Lecture notes: how substitutions in a designed minibinder change its predicted fit to an RNA 2',3'-cyclic phosphodiesterase

The target is the RNA 2',3'-cyclic phosphodiesterase of Legionella israelensis (possibly one domain of it): MSEQKSARYFFALWPDDKTAGRLYKAAVNAIKIADCKFIQASKLHITLIYLGAVDAKYLEQAQKIADQLHIKPFKLQISRLNQWRHAHLLWLGTENAPKELIQLFNHLKLKLKEIGYTSEKRIFIPHITVARRCHYDHTSTKIEPVEWQVKDFHLVKSTNTGQESVYESVASWPLLSR
The binder is a 67-residue minibinder, and its starting sequence is: RRRRSRFRLRLSPDNRRRFPPILARARRLGPADGDDGDVLYEFDDELIDELIDQMDIDELINLSYRQ

Folding the sequences together gives this model.
């Protein structure tokens, strides 16, 4: 094969099929102009920590960190449509991130720093990218809320085929009271 | 002629070596803030769309640079 393939890894919240379908429908209903290209329901997610192109030893260490996580399940209400205008992206967000989500993010970030992860300094803003090639300006708006019962998180492998990113959950962890 | 917000990536030396040939089509703006060897690249509207079609959106968001 003459095509280059490269794998990237990230930790994510990944909705079940029912929730993904509801998120997709909410995006379609909120985006009135049909010039955008929607992200497939099966690809909708919230990225927690982007690891990038890392080797197998690093991935093993990252998974051991995730194995030790003790965060309770939580409800996440997706209630707004936002735009990342310069990237021509539309995304769904929450008005109030649950404390458990922030704890999950911070735990992963803190522990991964111990094995060499370099974190971005910007504030963590949970977002679900729902459409690309969106050239018209979209003012941030309320949407019909979608409740997402978050019960687990995933380590996801992303492989770029030159036409799209293909996602595969390579490990997952339940969120547990204990 | 009009000035618009542009999509920018902040790329470390390692990331510049890893990025696909599309980077040669972007406008190199020069060193980013700090002494880490990062360089800023700017993408026009058409190139942004191609970039997002071809690359992992999560990677692009992670590497994006905003003022």
């Amino acid at each position: 094969m003459s095509e280059q393939k490269s794998a990237r890894y990230f930790f994510a919240l990944w909705p079940d099929d029912k929730t993904a379908g509801r998120l997709y429908k909410a995006a379609v209903n909120a985006i009135k102009i049909a010039d955008c290209k929607f992200i497939q329901a099966s690809k909708l997610h919230i990225t927690l920590i982007y690891l990038g192109a890392v080797d197998a030893k690093y991935l093993e260490q990252a998974q051991k960190i995730a194995d030790q996580l003790h965060i309770k399940p939580f409800k996440l209400q997706i209630s707004r449509l936002n735009q990342w205008r310069h990237a021509h992206l539309l995304w769904l967000g929450t008005e109030n991130a649950p404390k458990e989500l922030i704890q999950l993010f911070n735990h992963l970030k803190l522990k991964l720093k111990e094995i060499g992860y370099t974190s971005e300094k910007r504030i963590f803003i949970p977002h679900i990218t729902v459409a690309r090639r969106c050239h018209y300006d979209h003012t941030s708006t309320k949407i019909e809320p979608v409740e997402w019962q978050v019960k687990d998180f995933h380590l996801v492998k992303s492989t770029n085929t030159g036409q799209e990113s293909v996602y595969e959950s390579v490990a997952s962890w339940p969120l547990l009271s204990r | 002629r009009r000035r618009r917000s542009r999509f920018r990536l902040r790329l470390s030396p390692d990331n510049r070596r890893r990025f696909p040939p599309i980077l040669a089509r972007a406008r190199r703006l020069g060193p980013a803030d700090g002494d880490d060897g990062d360089v800023l690249y700017e993408f026009d509207d058409e190139l942004i769309d191609e970039l997002i079609d071809q690359m992992d959106i999560d990677e692009l968001i992670n590497l994006s640079y905003r003022q």

Every structure and every outcome below is computed by a prediction model; none is measured in an assay.

The site on the target is rich in positive charge and aromatic rings. Arg8, Arg132 and Arg133 lie on strands, with Trp84, His88 and Leu89 nearby, while His86 and Ala87 sit in a short helix. Enzymes of this family carry two His-x-Thr motifs in the catalytic cleft, here His45/Thr47 and His127/Thr129. The starting binder meets this surface mainly with two helices. On helix 3, Asp45, Asp49 and Asp53 face His88, Arg132 and Arg133, with Ile48 and Ile52 among them. On helix 4, Asp58, Glu59 and Ile61 reach toward Thr47, Arg8 and Trp84. Asp56 sits in the loop between these helices, and Phe7 adds a contact from strand 1. Each variant is compared with the current lead, the best design so far.

1. The first variant carries D14E, on helix 1, and I52T, on helix 3. Asp14 has no steady contact with the target; Ile52 packs against the target's Ala87, Leu89 and Arg132. With D14E and I52T, the predicted affinity of the binder for the target rises. Both substitutions carry forward. Glu14 still touches nothing, and Thr52 keeps only Arg132. A smaller, more polar side chain may suit that arginine better, but the pair is not tested separately.

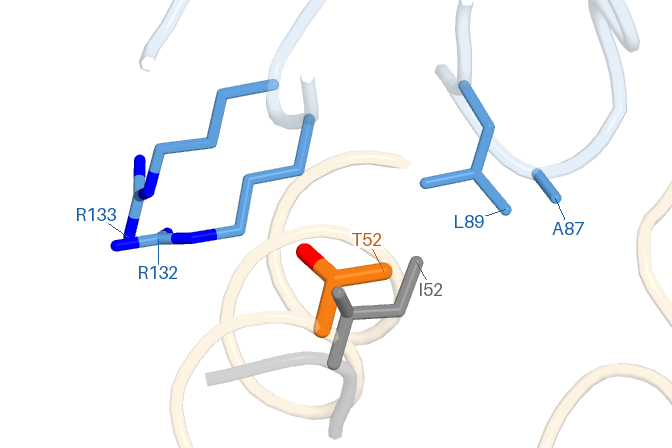
Close-up of I52T, old side chain gray and new one orange, with the target's Ala87, Leu89, Arg132 and Arg133 in blue. The close-ups each come from a single predicted structure, whose polar contacts are dashed; the text goes by what most predictions agree on, which may be fewer bonds.

2. The next substitution is F7L, on strand 1. Phe7 packs on the target's His86 and Ala87. Effect on predicted affinity, F7L: beneficial. Leu7 joins the current lead. It keeps His86 and gives up Ala87, while the binder's Ser5 gains a hydrogen bond to the backbone of the target's Arg85. The smaller side chain possibly fits better here.

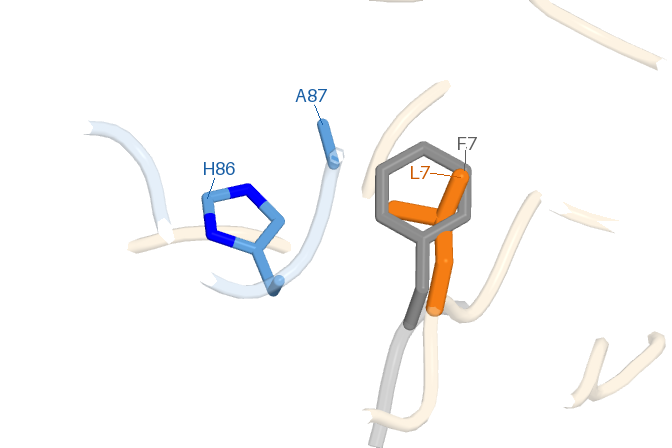
Close-up of F7L, with the target's His86 and Ala87 drawn.

3. I48L exchanges one greasy side chain for another of the same size on helix 3. Ile48 packs on the target's Ala87 and His88. As a result of I48L, predicted affinity decreases sharply, and Ile48 stays. Leu48 touches the same two residues. Elsewhere, Asp49 loses its hydrogen bond to His88 and Thr52 its packing on Arg132, but the contacts do not clearly explain so large a drop.

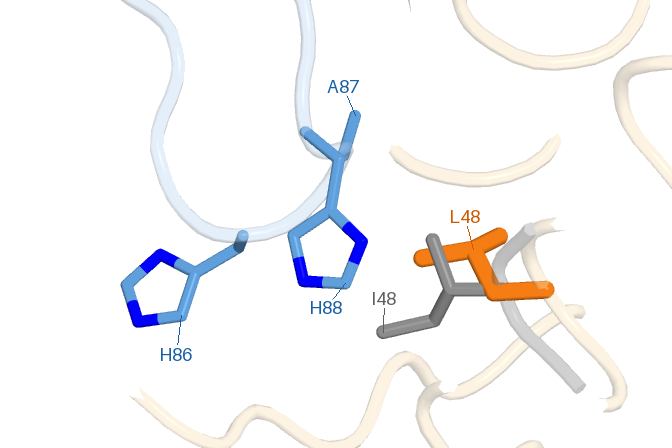
Close-up of I48L, with the target's His86, Ala87 and His88 drawn.

4. D58N, near the start of helix 4, removes a charge and barely changes size. Asp58 hydrogen-bonds to the target's His45 and Thr47 and packs on Phe10 and Tyr50. The interaction made by the D58N variant is predicted to lose much of its strength against the current lead, so Asp58 remains. Asn58 retains only packing on Thr47, and the whole pose shifts. The likely reason is the lost negative charge beside the histidine.

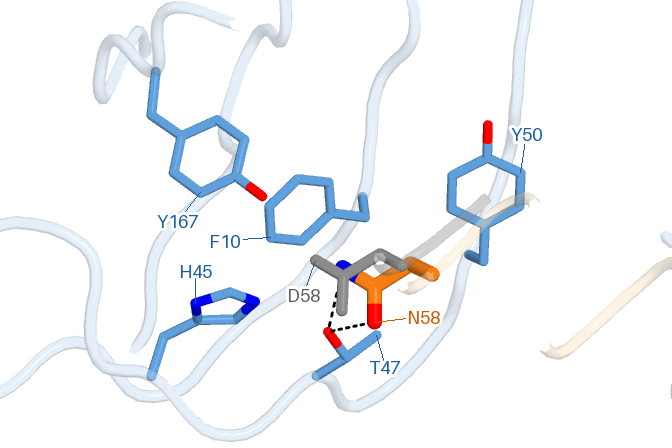
Close-up of D58N, with the target's Phe10, His45, Thr47, Tyr50 and Tyr167 drawn.

5. This variant pairs D58E with Y65F, both on helix 4. Asp58 makes the contacts just described; Tyr65 has no steady contact with the target. With D58E and Y65F, predicted affinity rises, and both enter the current lead. Glu58 packs on the target's Thr47 and Tyr50 and hydrogen-bonds to His127 instead of His45 and Thr47. Phe65 now packs on Trp84, His86 and Arg122. Losing the polar hydroxyl probably favors that packing, though the gain cannot be divided between the two substitutions.

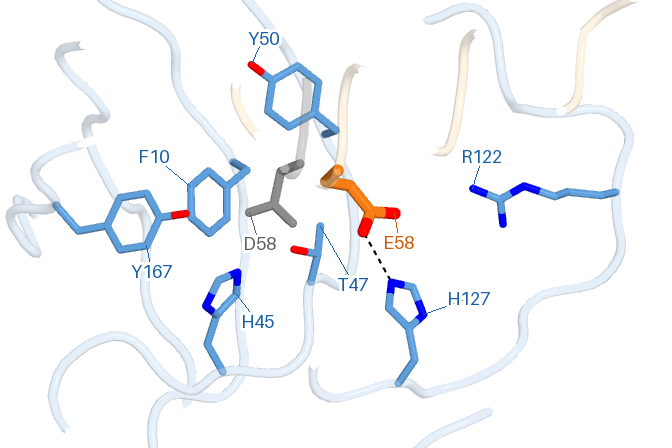
Close-up of D58E, with the target's Phe10, His45, Thr47, Tyr50, Arg122, His127 and Tyr167 drawn.

6. D56S changes the loop between helices 3 and 4. Asp56 hydrogen-bonds to the target's Tyr50, Ser158 and Ser165, and also packs on Tyr50. Effect on predicted affinity, D56S: strongly detrimental. Asp56 is kept. Ser56 still packs on Tyr50, but all three hydrogen bonds are gone. The shorter, uncharged side chain is probably a poor substitute among these hydroxyl groups.

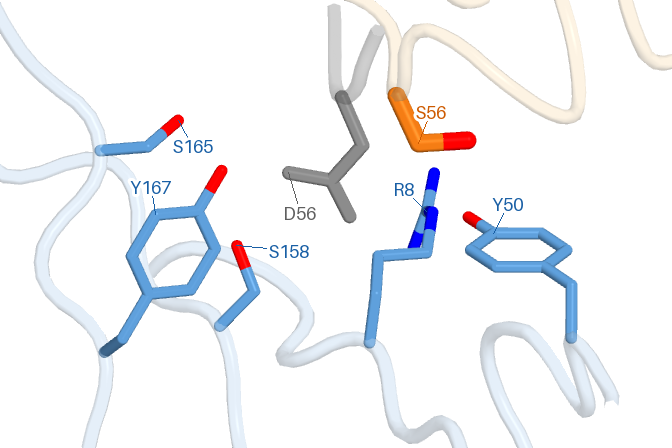
Close-up of D56S, with the target's Arg8, Tyr50, Ser158, Ser165 and Tyr167 drawn.

7. Q54D puts an acid near the end of helix 3. Gln54 makes only slight contact with the target's Asn160 and Gly162. As a result of Q54D, predicted affinity decreases greatly, and Gln54 stays. Asp54 gains a hydrogen bond from its own backbone to Asn160, yet the neighboring Asp56 loses its contacts with Tyr50. The new charge may be unwelcome here, but the local contacts do not settle the matter.

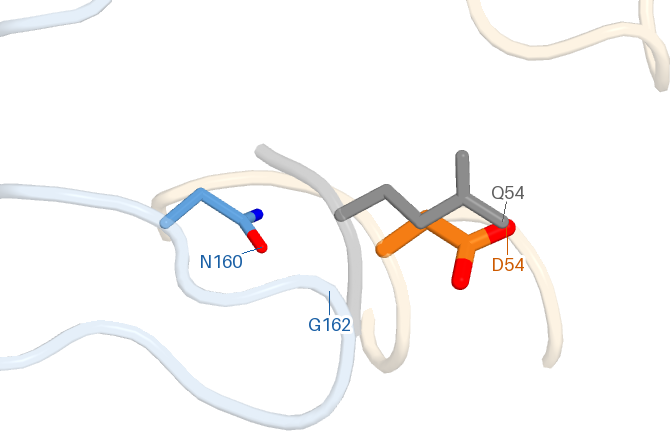
Close-up of Q54D, with the target's Asn160 and Gly162 drawn.

8. I61D places a charge in the middle of helix 4, where Ile61 packs on the target's Trp84 and Leu89. The interaction made by the I61D variant is predicted to be far weaker than that of the current lead, which keeps Ile61. Asp61 finds hydrogen bonds to Thr47 and His127, but it leaves Trp84 and Leu89, and the pose shifts. A charged group is likely a bad match for that greasy patch.

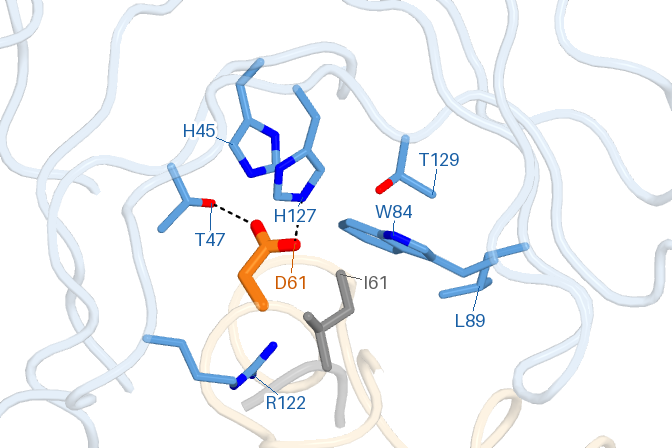
Close-up of I61D, with the target's His45, Thr47, Trp84, Leu89, Arg122, His127 and Thr129 drawn.

9. E58H and E59Q remove two neighboring negative charges from helix 4. Glu58 hydrogen-bonds to the target's His127 and packs on Thr47 and Tyr50; Glu59 forms a salt bridge with Arg8 and packs on Tyr50. With E58H and E59Q, predicted affinity falls steeply, so neither is adopted. His58 hardly meets His127, and Gln59 keeps Tyr50 but not the salt bridge. Loss of negative charge beside basic residues is the probable cause, with the two shares unresolved.

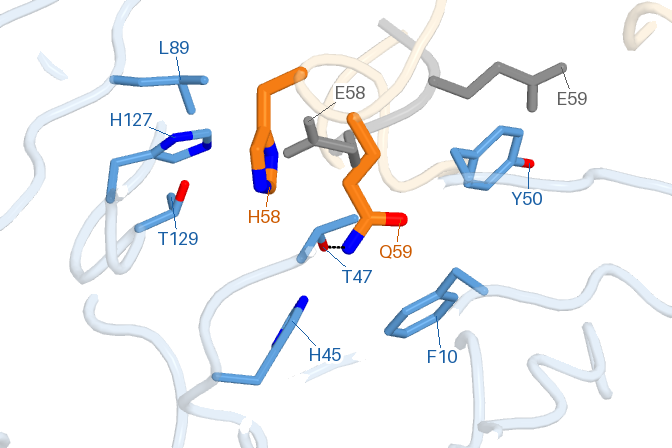
Close-up of E58H and E59Q, with the target's Phe10, His45, Thr47, Tyr50, Leu89, His127 and Thr129 drawn.

10. L7F restores the original strand residue, and F65A trims helix 4. Leu7 packs on the target's His86; Phe65 packs on Trp84, His86 and Arg122. Effect on predicted affinity, L7F with F65A: detrimental. Leu7 and Phe65 remain. Phe7 regains Ala87, whereas Ala65 has only a faint contact with Arg122. Alanine is probably too small to cover the aromatic patch, but the reversal at position 7 may contribute too.

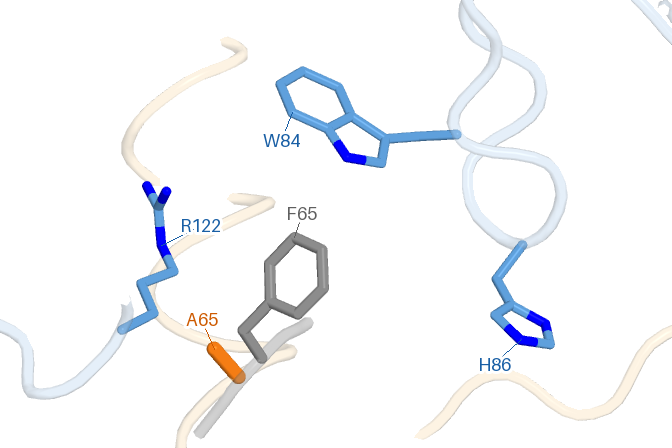
Close-up of F65A, with the target's Trp84, His86 and Arg122 drawn.

11. R18W, on helix 1, is combined with E58A, on helix 4. Arg18 lies close to the target's Arg8, a pairing of like charges; Glu58 contacts Thr47, Tyr50 and His127 as before. As a result of R18W and E58A, predicted affinity decreases, and the current lead is unchanged. Trp18 packs on the target's Ser6. Ala58 packs on Phe10 and Tyr50 but cannot replace the hydrogen bond to His127, a plausible cause that this pairing leaves unproven.

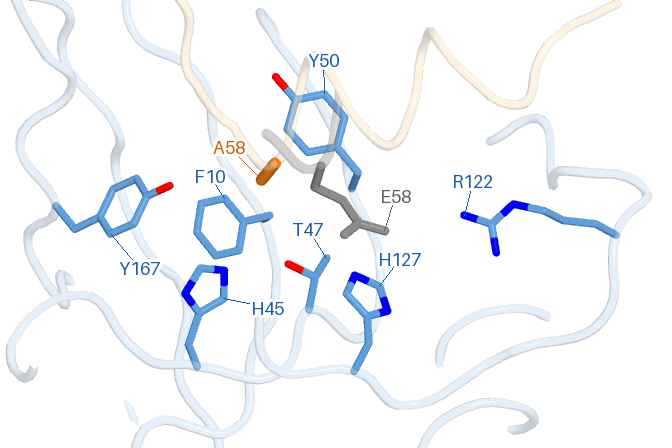
Close-up of E58A, with the target's Phe10, His45, Thr47, Tyr50, Arg122, His127 and Tyr167 drawn.

12. E58D restores the original acid, and F65L replaces the aromatic ring, both on helix 4. Glu58 holds the target's His127, Thr47 and Tyr50; Phe65 covers Trp84, His86 and Arg122. The interaction made by the E58D and F65L variant is predicted to lose strength against the current lead, so both residues stay as they were. Asp58 recovers its hydrogen bonds to His45 and Thr47, but Leu65 packs on Arg122 alone. The missing aromatic ring may matter, though either change could be responsible.

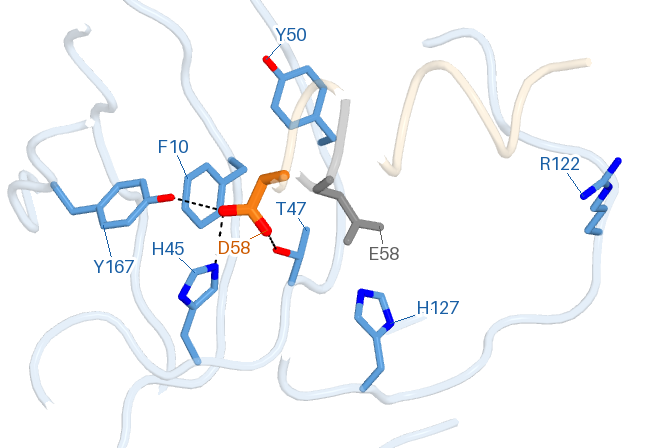
Close-up of E58D, with the target's Phe10, His45, Thr47, Tyr50, Arg122, His127 and Tyr167 drawn.

13. D49Q neutralizes an acid on helix 3. Asp49 forms a salt bridge with the target's Arg133, hydrogen-bonds to His88 and His135, and packs on Arg133 and His135. With D49Q, predicted affinity falls by a wide margin, and Asp49 is retained. Gln49 keeps only His135, and the pose shifts. A neutral side chain cannot form the salt bridge with Arg133, which probably accounts for much of the loss.

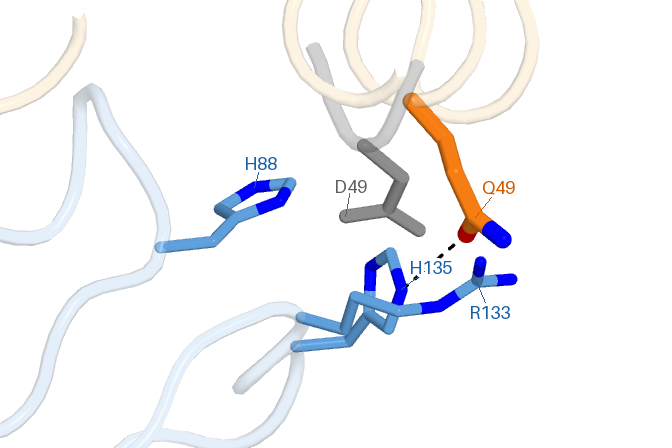
Close-up of D49Q, with the target's His88, Arg133 and His135 drawn.

14. R66A acts near the end of helix 4, where Arg66 forms a salt bridge with the target's Glu120. Effect on predicted affinity, R66A: none expected. The current lead keeps Arg66. Ala66 has no steady contact with the target, so this salt bridge appears to add little, perhaps because it is exposed to water.

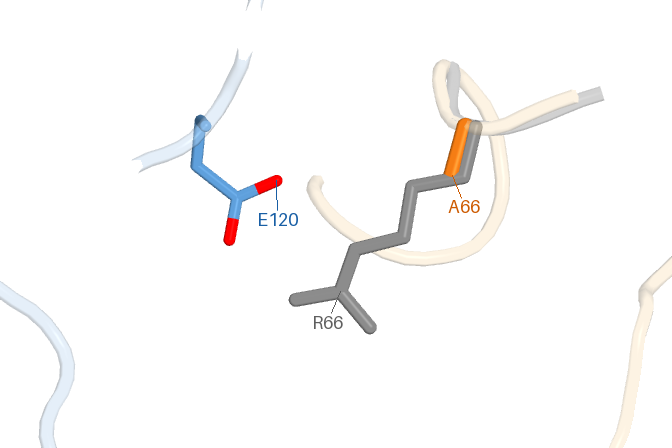
Close-up of R66A, with the target's Glu120 drawn.

15. R18K, on helix 1, comes with D56T, in the loop between helices 3 and 4. Arg18 sits near the target's Arg8; Asp56 hydrogen-bonds to Tyr50, Ser158 and Ser165. As a result of R18K and D56T, predicted affinity decreases severely, and neither is kept. The model cannot place Lys18 or Thr56 reliably, so there are no new contacts to interpret. Loss of the acid at position 56 is a reasonable suspect, but the pair is not separated.

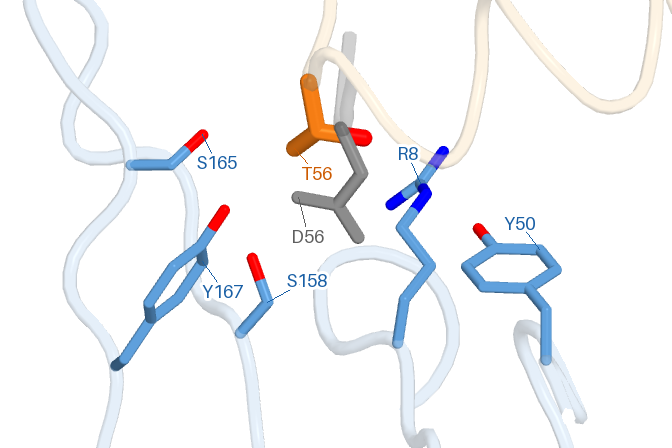
Close-up of D56T, with the target's Arg8, Tyr50, Ser158, Ser165 and Tyr167 drawn.

16. E58N and N62S both alter helix 4. Glu58 contacts the target's Thr47, Tyr50 and His127; Asn62 hydrogen-bonds to Glu120 and Arg122 and packs on Glu120. The interaction made by the E58N and N62S variant is predicted to lose most of its advantage, falling far behind the current lead, which stands. The pose shifts: Asn58 now packs on Arg122 and Ile125 and hydrogen-bonds to the backbone of Ile125, while Ser62 only packs on Glu120. Loss of the acid at position 58 probably contributes, but Ser62 may as well.

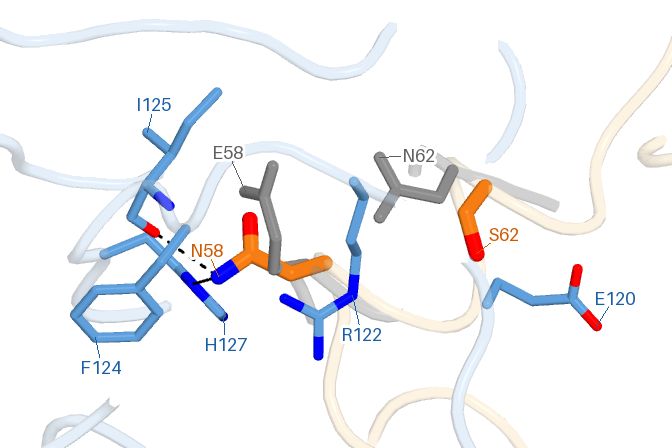
Close-up of E58N and N62S, the old binder laid onto the new pose, with the target's Glu120, Arg122, Phe124, Ile125 and His127 drawn.

The best design overall is therefore the lead set by the fifth variant, carrying F7L, D14E, I52T, D58E and Y65F. Its affinity is predicted to be far higher than that of the starting binder. Its sequence is: RRRRSRLRLRLSPENRRRFPPILARARRLGPADGDDGDVLYEFDDELIDELTDQMDIEELINLSFRQ

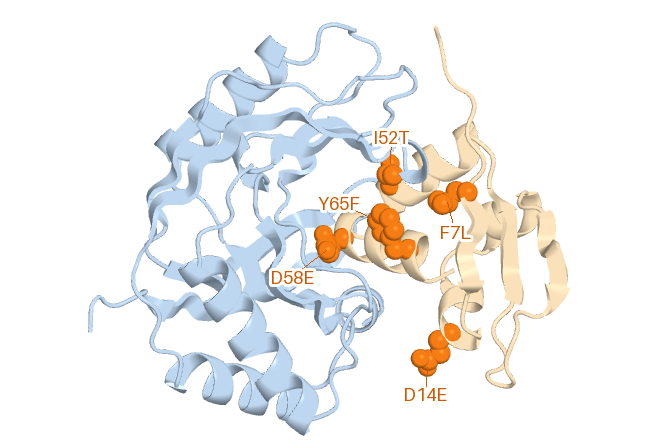
The whole final complex, target pale blue and binder pale orange, with the side chains that differ from the start shown as orange spheres.

What does this target want from a binder? The predictions favor acids facing its basic and polar residues. Position 49 needs Asp for Arg133, and position 56 needs Asp for Tyr50, Ser158 and Ser165. Position 58 favors an acid, with Glu in the best design, although Glu and Asp are never compared alone. Glu59 is worth keeping for Arg8, with less certainty. Against Trp84 and Leu89, position 61 calls for a greasy side chain and does not tolerate Asp. Position 65 seems to favor Phe, next to Trp84 and His86, but every test there includes a second substitution. Position 48 prefers Ile to Leu, and position 54 prefers Gln to Asp, for reasons the contacts leave open. Leu at position 7 and, more tentatively, Thr at position 52 are favored even though each touches fewer target residues than its predecessor. Arg66 appears dispensable. The things to avoid are neutral replacements for the key acids and a charge placed on the greasy patch; a contact count alone is a poor guide.